The target was a DUF7079 family protein from an unclassified Thiomonas, and the sequence used may represent just one domain of it.

Target sequence: MRIQDLGNSMTPDDREFIWTQLADFFTTADVAAYADFPRLAEFPLRDLREIFFGEVAIVCGHNLLGTTPSLSEGFDPDWVKREARRVIARRARGVRGRAAYLASRLVYRCLCGGVWREVEAALARLPRRSAP

Its binding site was mostly helical. Nonpolar and aromatic residues, including I58, L65, W79, V87, A100, V107, Y108 and L111, lay alongside a charged stretch containing E83, R86, R90, R93 and R96. The binder was a 63-residue minibinder with three helices.

Starting binder: PPGAREFHAFLQALIVEMARRVLGDPADFAEYQRRVAAKGPHLNLHNMLEILDDVLEEKERRQ

Predicted starting complex, target first:
């Protein structure tokens, strides 16, 4: 799957999987203990990064930046999927929806880079395949 | 980064003030605030702007 063009191979189920796996990095949950990193690694890092900053950070970034306690068990995955779908739907709706998307995307892109570095580090720990 | 919590809170306050001025009518702003409060711990910059757009749309439909 890593050798396939991601644009041709990513399904709605793949996107929902990515949303829920990446969302918990914004919490105090022990993501390393349960996340399906081998499946995440099937996608090019560039595409994971685009979904992370373009969709997940917008939904979940507040959890690192608000005054409320962080989640220790991760997010409700159904909530994450609903909110990510709302972000996508809203950005397509009109000028005000697109403006809200771009403004919030920019802010969380600037504030959540550390969380992306955690995702990269977790993926880098996977055993590399020895055969090309 | 240093000050990220404070900056995020500042942006939230800025959006609330923008909503007050844009909506104008105290009843519409009160409805905005009620929906914002209902988000609880999951209030974020995107849904604050989404709520403003929704309340604006509803206001426009009444006129």

All structures and binding effects here were computed estimates and would need testing in the laboratory. Each round mutated the binder and compared the result with the parent sequence, meaning the best design up to that point.

Round 1 tried R5I/L43N. In the binder's first helix, R5 had only grazed the target's L65, G66 and T67, while L43, in a loop, had grazed the target's H62. Predicted binding after these mutations was greatly reduced. The variant could not be placed on the target with confidence. Such faint contacts did not explain the loss, and neither mutation could be blamed individually.

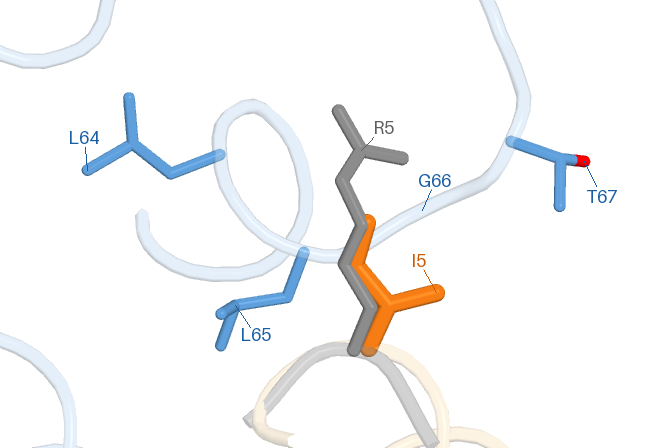
R5I laid onto the earlier pose near the target's L64, L65, G66 and T67, with the old side chain gray, the new one orange and target residues blue. The close-ups each come from a single predicted structure, whose polar contacts are dashed; the text counts only contacts that most of the models share.

Round 2 tested H8Y/N44S. H8, in helix 1, had packed against the target's L65 and Y108 and hydrogen-bonded to Y108. The loop residue N44 had bonded to the backbone of the target's V59 and rested against its H62. Under this pair, the modelled interface became weaker. Tyrosine kept the histidine's contacts and added the target's H62 and L111, but serine, probably too short, lost the backbone bond. That loss may have outweighed the gains, although the two mutations were not separated.

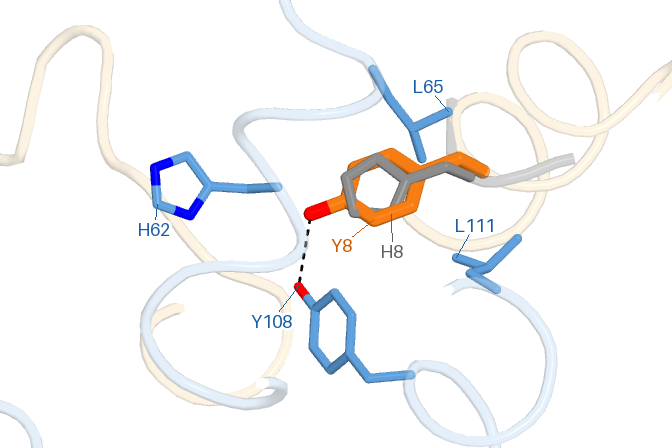
H8Y beside the target's H62, L65, Y108 and L111.

Round 3 made P1G at the binder's N-terminus, where proline had just brushed the target's L111. The variant was flagged as probably far looser than the parent sequence, and it yielded no reliable pose. Glycine may have made the chain end more flexible, but the contacts offered little explanation.

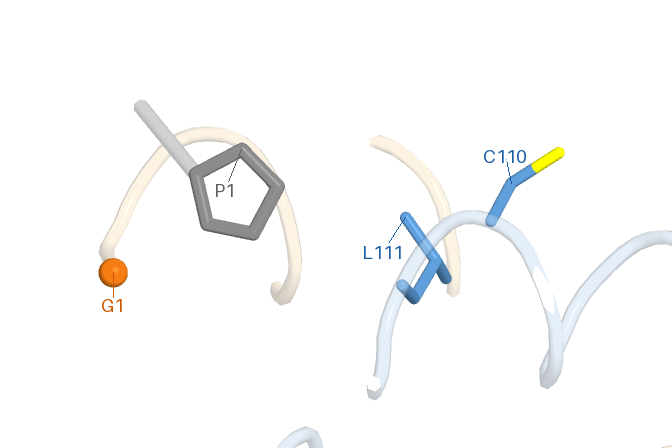
P1G laid onto the earlier pose near the target's C110 and L111.

Round 4 turned to helix 3 with L45A. The leucine had packed against the target's V107 and Y108, and its backbone had hydrogen-bonded to Y108. When alanine was introduced, predicted binding was severely weakened. No trustworthy complex emerged, suggesting that a methyl group was too small to cover this nonpolar surface.

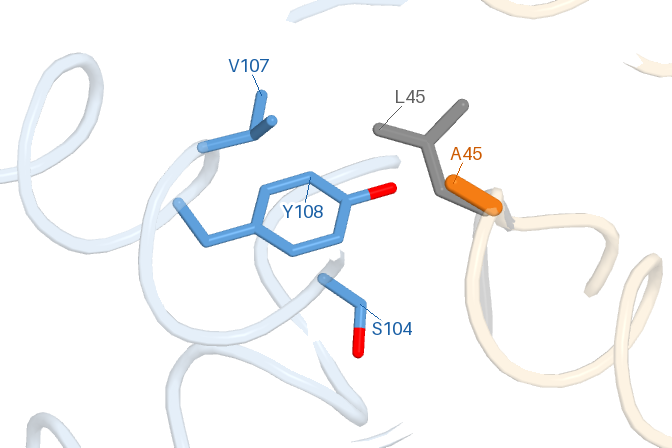
L45A laid onto the earlier pose near the target's S104, V107 and Y108.

Round 5 tried L43F, at the loop position that had skimmed the target's H62. Computed binding was essentially unchanged, so the parent sequence stayed. Phenylalanine also hardly touched H62. Elsewhere, the binder's K39 gained a salt bridge to the target's E83, while the binder's H42 lost its hydrogen bond to H62. Position 43 apparently had room for a ring but little to offer it.

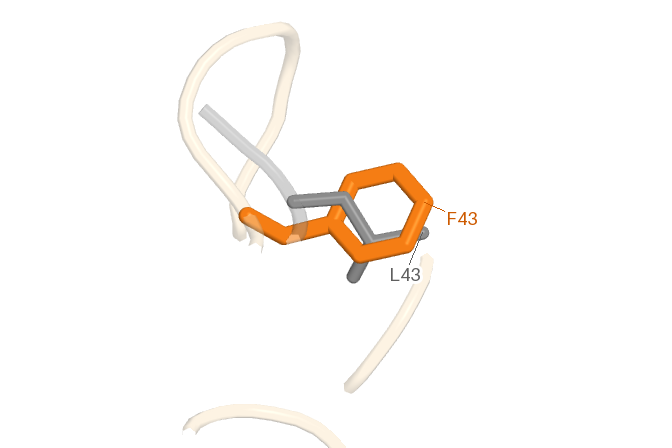
L43F, with no target residue near enough to be drawn.

Round 6 tested H46D in helix 3, where histidine had nestled against the target's I58, V87 and R90. With aspartate, the interface was predicted to be much weaker, and the binder found no convincing placement. A negative charge might seem suited to R90, but burying it beside isoleucine and valine probably cost too much, as the carboxylate would have had to shed its water.

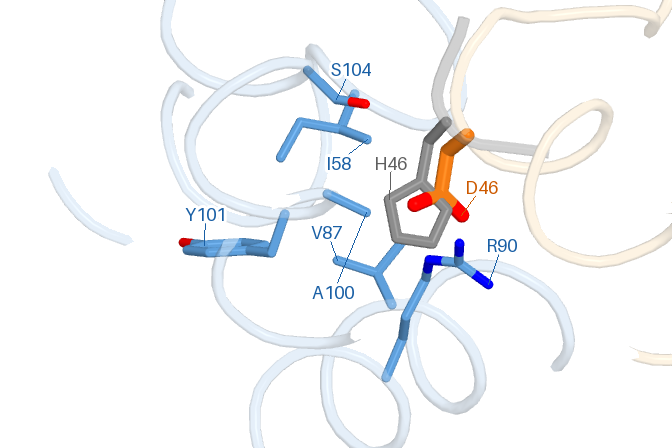
H46D among the target's I58, V87, R90, A100, Y101 and S104.

Round 7 made L49I, also in helix 3, where leucine had rested on the target's A100. This variant was predicted to be far looser than the parent sequence and had no dependable pose. Isoleucine is the same size as leucine but branches closer to the backbone, so the fit over that small alanine may have depended on exact shape.

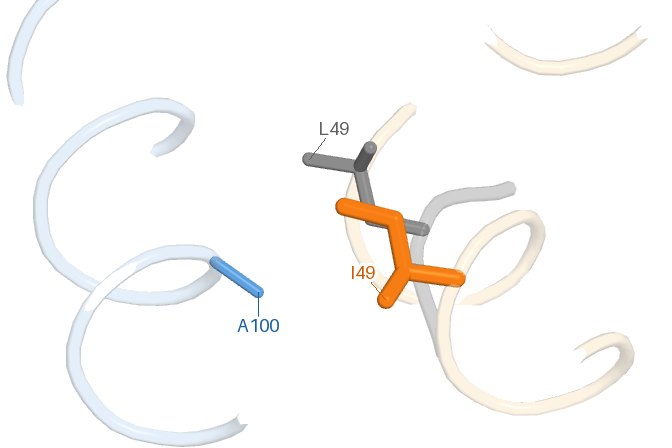
L49I next to the target's A100.

Round 8 combined R5Q/E60D. R5 had lightly touched the target around L65, and E60, near the end of helix 3, had formed a salt bridge with the target's R96. When both were introduced, modelled binding stayed about level, and they were not retained. Glutamine packed against L65, while the shorter aspartate made no lasting contact. Either the outlying salt bridge mattered little or the new packing made up for it.

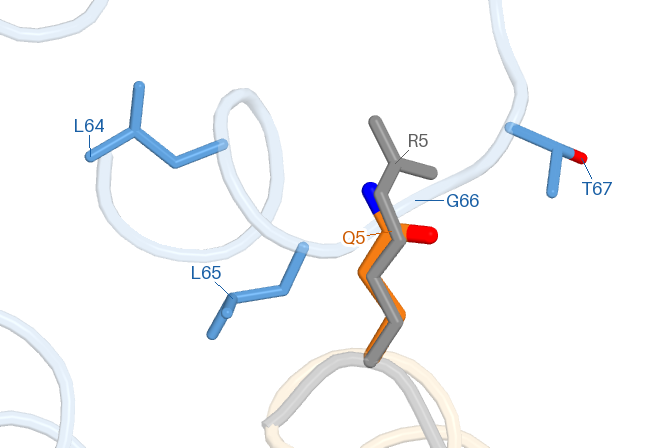
R5Q near the target's L64, L65, G66 and T67.

Round 9 tried L49E, again replacing the leucine that lay on the target's A100. Predicted binding fell steeply, with no credible pose. Although the target's R90 and R96 were nearby, glutamate was probably a poor partner for the alanine itself. Taken with L49I, this suggested a need for both leucine's nonpolar character and its shape.

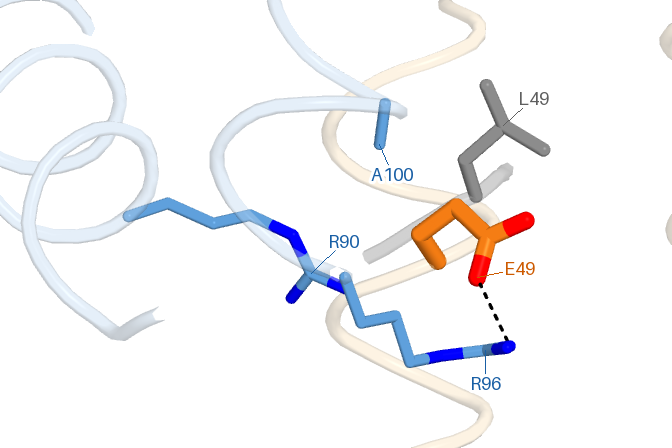
L49E near the target's R90, R96 and A100.

Round 10 tested E50L. This helix 3 glutamate had formed salt bridges with the target's R86 and R90 and had packed along R90. Under E50L, the computed interface became far weaker, and the binder's position was left uncertain. Leucine could offer packing but no negative charge, which likely deprived both arginines of a partner.

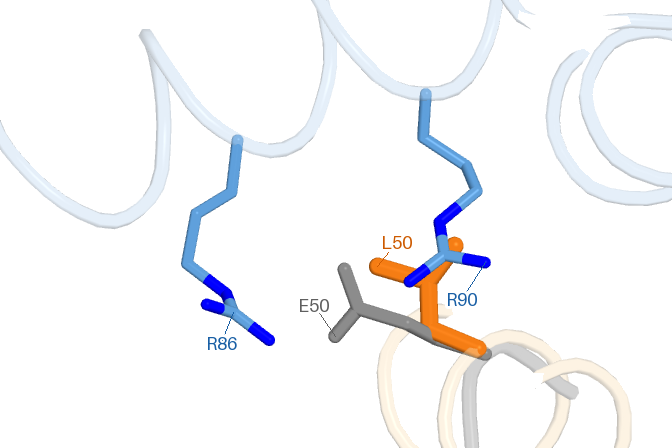
E50L laid onto the earlier pose near the target's R86 and R90.

Round 11 made K39R in helix 2, where lysine had sat close to the like charge of the target's R86. The model flagged this variant as probably much tighter, and it became the parent sequence. Arginine remained near R86 but formed a salt bridge with the target's E83. Its long side chain and broad guanidinium group may have engaged that carboxylate better. However, lysine had made the same bridge in rounds 2 and 5 with no overall gain, so the bridge alone was an incomplete explanation.

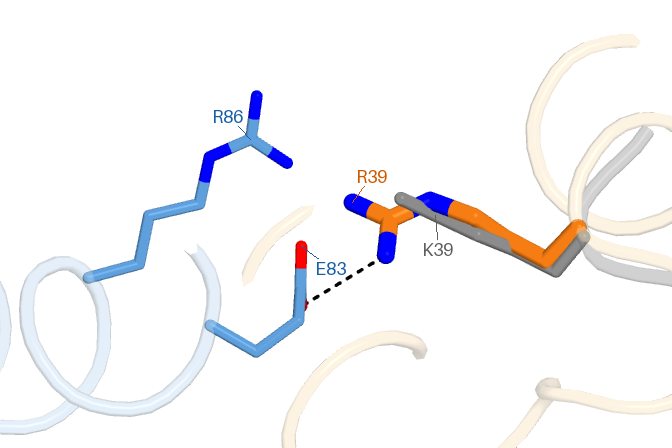
K39R beside the target's E83 and R86.

Round 12 paired F7I/M18F in helix 1, where neither original residue had touched the target consistently. When they were introduced, predicted binding improved, and both joined K39R in the parent sequence. I7 packed against the target's L111, while F18 still made no steady contact. The binder's P1, R5 and H8 also gained packing, on the target's L111, L65 and H62 respectively. Helix 1 seemed to sit more snugly, but the credit could not be divided between the mutations.

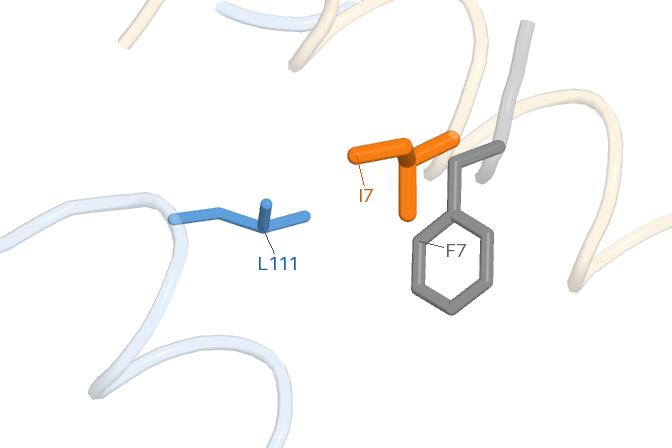
F7I next to the target's L111.

Round 13 tried H42W/H46S. The loop residue H42 had hydrogen-bonded to the target's H62 and packed against its F75 and W79. H46 had lain against the target's I58, V87, R90 and S104, with a backbone hydrogen bond to S104. Binding was expected to be sharply reduced. Tryptophan kept only the W79 contact, and serine traded its packing for a hydrogen bond to R90. The binder's D53 and D54 also lost their salt bridges to R90. Emptying the space at position 46 was a plausible cause, though the tryptophan may have contributed.

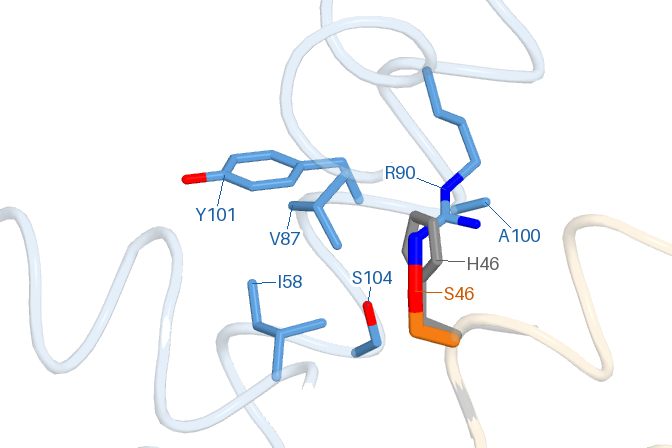
H46S among the target's I58, V87, R90, A100, Y101 and S104.

Round 14 tested I7T/E60L, replacing the isoleucine on the target's L111 and the glutamate paired with the target's R96. The modelled interface was neither clearly stronger nor weaker, and the parent sequence was kept. Threonine, branched like isoleucine, still packed against L111. Leucine made no persistent contact, and the binder's E57 lost its bridge to the target's R93. As in round 8, the charge pairing at this end of helix 3 looked dispensable.

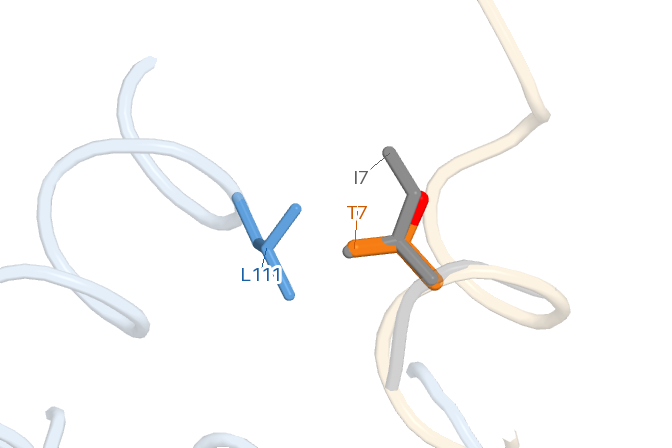
I7T next to the target's L111.

Round 15 made H42N alone, replacing the histidine that had contacted the target's H62, F75 and W79. The prediction was about indistinguishable from that for the parent sequence, so the mutation was dropped. Asparagine gave up the aromatic packing, but position 42 now made a backbone hydrogen bond with H62 and both bonded to and packed against the target's T68. The loop had apparently found a comparable set of contacts.

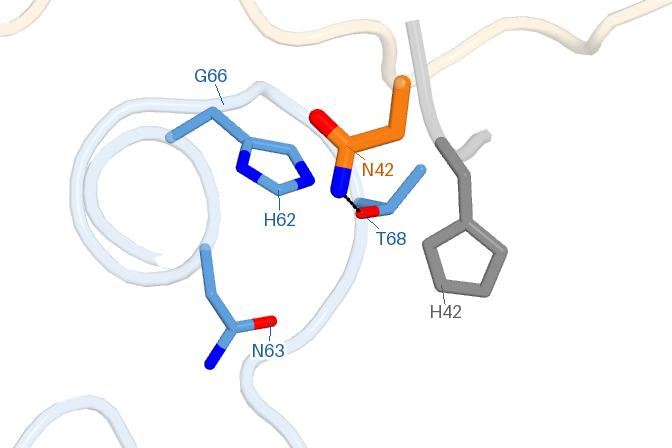
H42N near the target's H62, N63, G66 and T68, with the old binder laid onto the new pose.

Round 16 combined R39E/D53E. R39 had lain near the target's R86, although its bridge to E83 did not appear in this model of the parent sequence. D53, in helix 3, had formed salt bridges with the target's R90 and R96 and packed against R96. When both mutations were introduced, computed binding was weakened. E39 scarcely touched R86, so reversing the charge brought no new bridge, and the longer E53 paired with the target's R90 and R93. The binder's H42 and H46 also lost hydrogen bonds. Removing the arginine favored in round 11 was a likely factor, though it was not isolated.

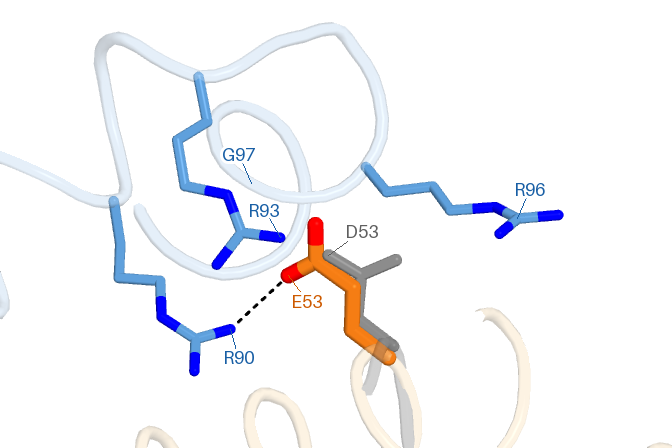
D53E near the target's R90, R93, R96 and G97.

Round 17 tried E50D, shortening the side chain that had bridged to the target's R86 and R90. Predicted binding dropped greatly. Aspartate still paired with both arginines, but the binder's I7 and H8 lost packing on the target's L111 and H62 respectively, and the binder's H46 lost its backbone bond to the target's S104. Reaching the arginines with a shorter side chain may have pulled the binder out of position. Together with E50L, this suggested that both charge and length mattered.

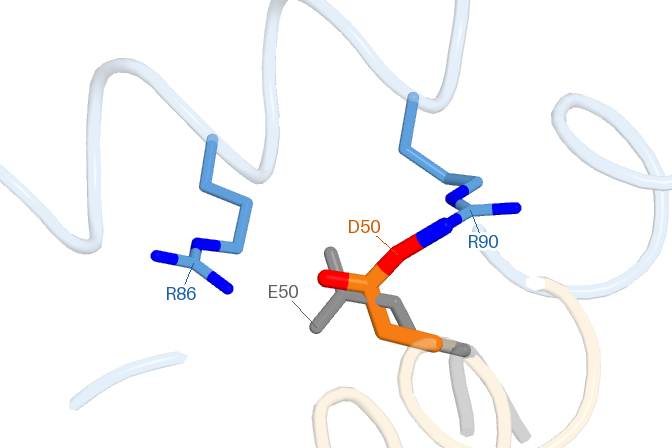
E50D beside the target's R86 and R90.

Round 18 tested H46F, replacing the histidine set against the target's I58, V87, R90 and S104. Under H46F, the modelled interface became stronger, and the mutation entered the parent sequence. Phenylalanine kept the packing on I58, V87 and R90 and reached the target's Y101, though the S104 contacts disappeared. A larger nonpolar ring probably filled this largely hydrophobic pocket better, consistent with the poor showing of the aspartate and serine variants.

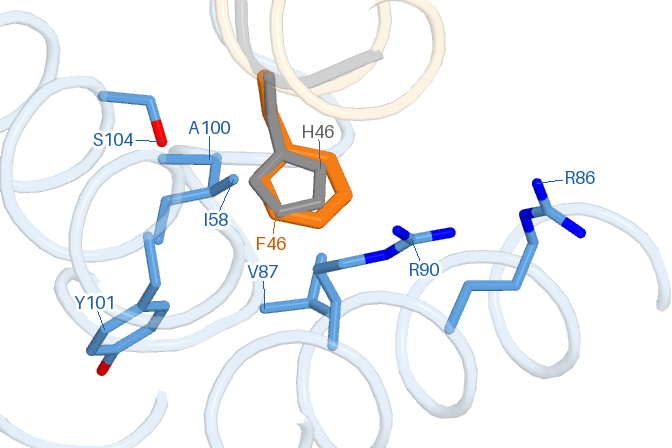
H46F among the target's I58, R86, V87, R90, A100, Y101 and S104.

Round 19 made L45F, where leucine had packed against the target's V107 and Y108 and bonded to Y108 through its backbone. The variant came out as probably looser than the parent sequence in the prediction. Phenylalanine kept those contacts and added the target's A103 and S104, while the binder's D53 stopped packing against the target's R96. The ring may have crowded the site and nudged helix 3. With alanine apparently too small, leucine seemed the best fit of those tried.

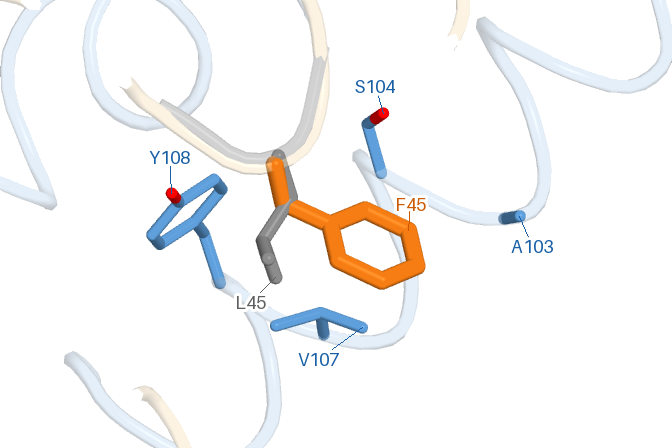
L45F against the target's A103, S104, V107 and Y108.

The best design overall was the round 18 variant, carrying F7I/M18F/K39R/H46F. It had a confidently modelled interface and was predicted to bind far better than the starting binder.

Final binder: PPGAREIHAFLQALIVEFARRVLGDPADFAEYQRRVAARGPHLNLFNMLEILDDVLEEKERRQ

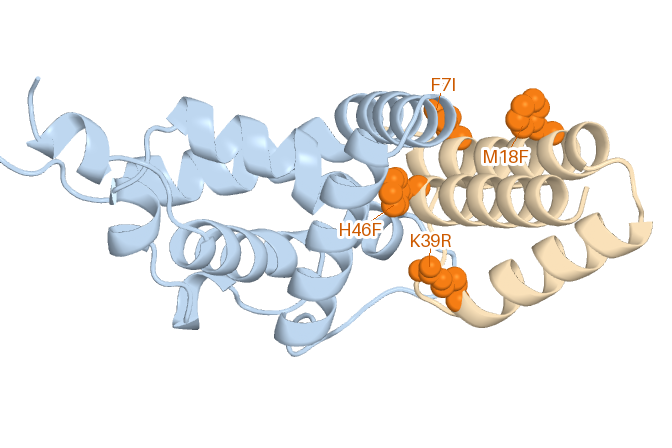
The whole final complex, with the target pale blue, the binder pale orange and the side chains that differ from the start shown as orange spheres.

For this target, the predictions favored a closely fitted nonpolar core on the binder's helix 3: leucine at 45 against the target's V107 and Y108, phenylalanine at 46 among its I58, V87, R90 and Y101, and leucine at 49 over its A100. Beside that core, they favored glutamate at binder position 50 for the target's R86 and R90, and arginine at 39 near the target's E83. The binder's D53 and D54 continued the acidic face along the arginines, and its H8 and N44 supplied hydrogen bonds, though none of these was mutated alone. Binder positions 7, 42, 43 and 60 accepted some substitutions, while proline at 1 was preferred to glycine for unclear reasons. The changes to avoid, by these predictions, were shrinking or enlarging 45, putting a small polar or acidic residue at 46, altering the branching or charge at 49, and shortening or neutralizing 50.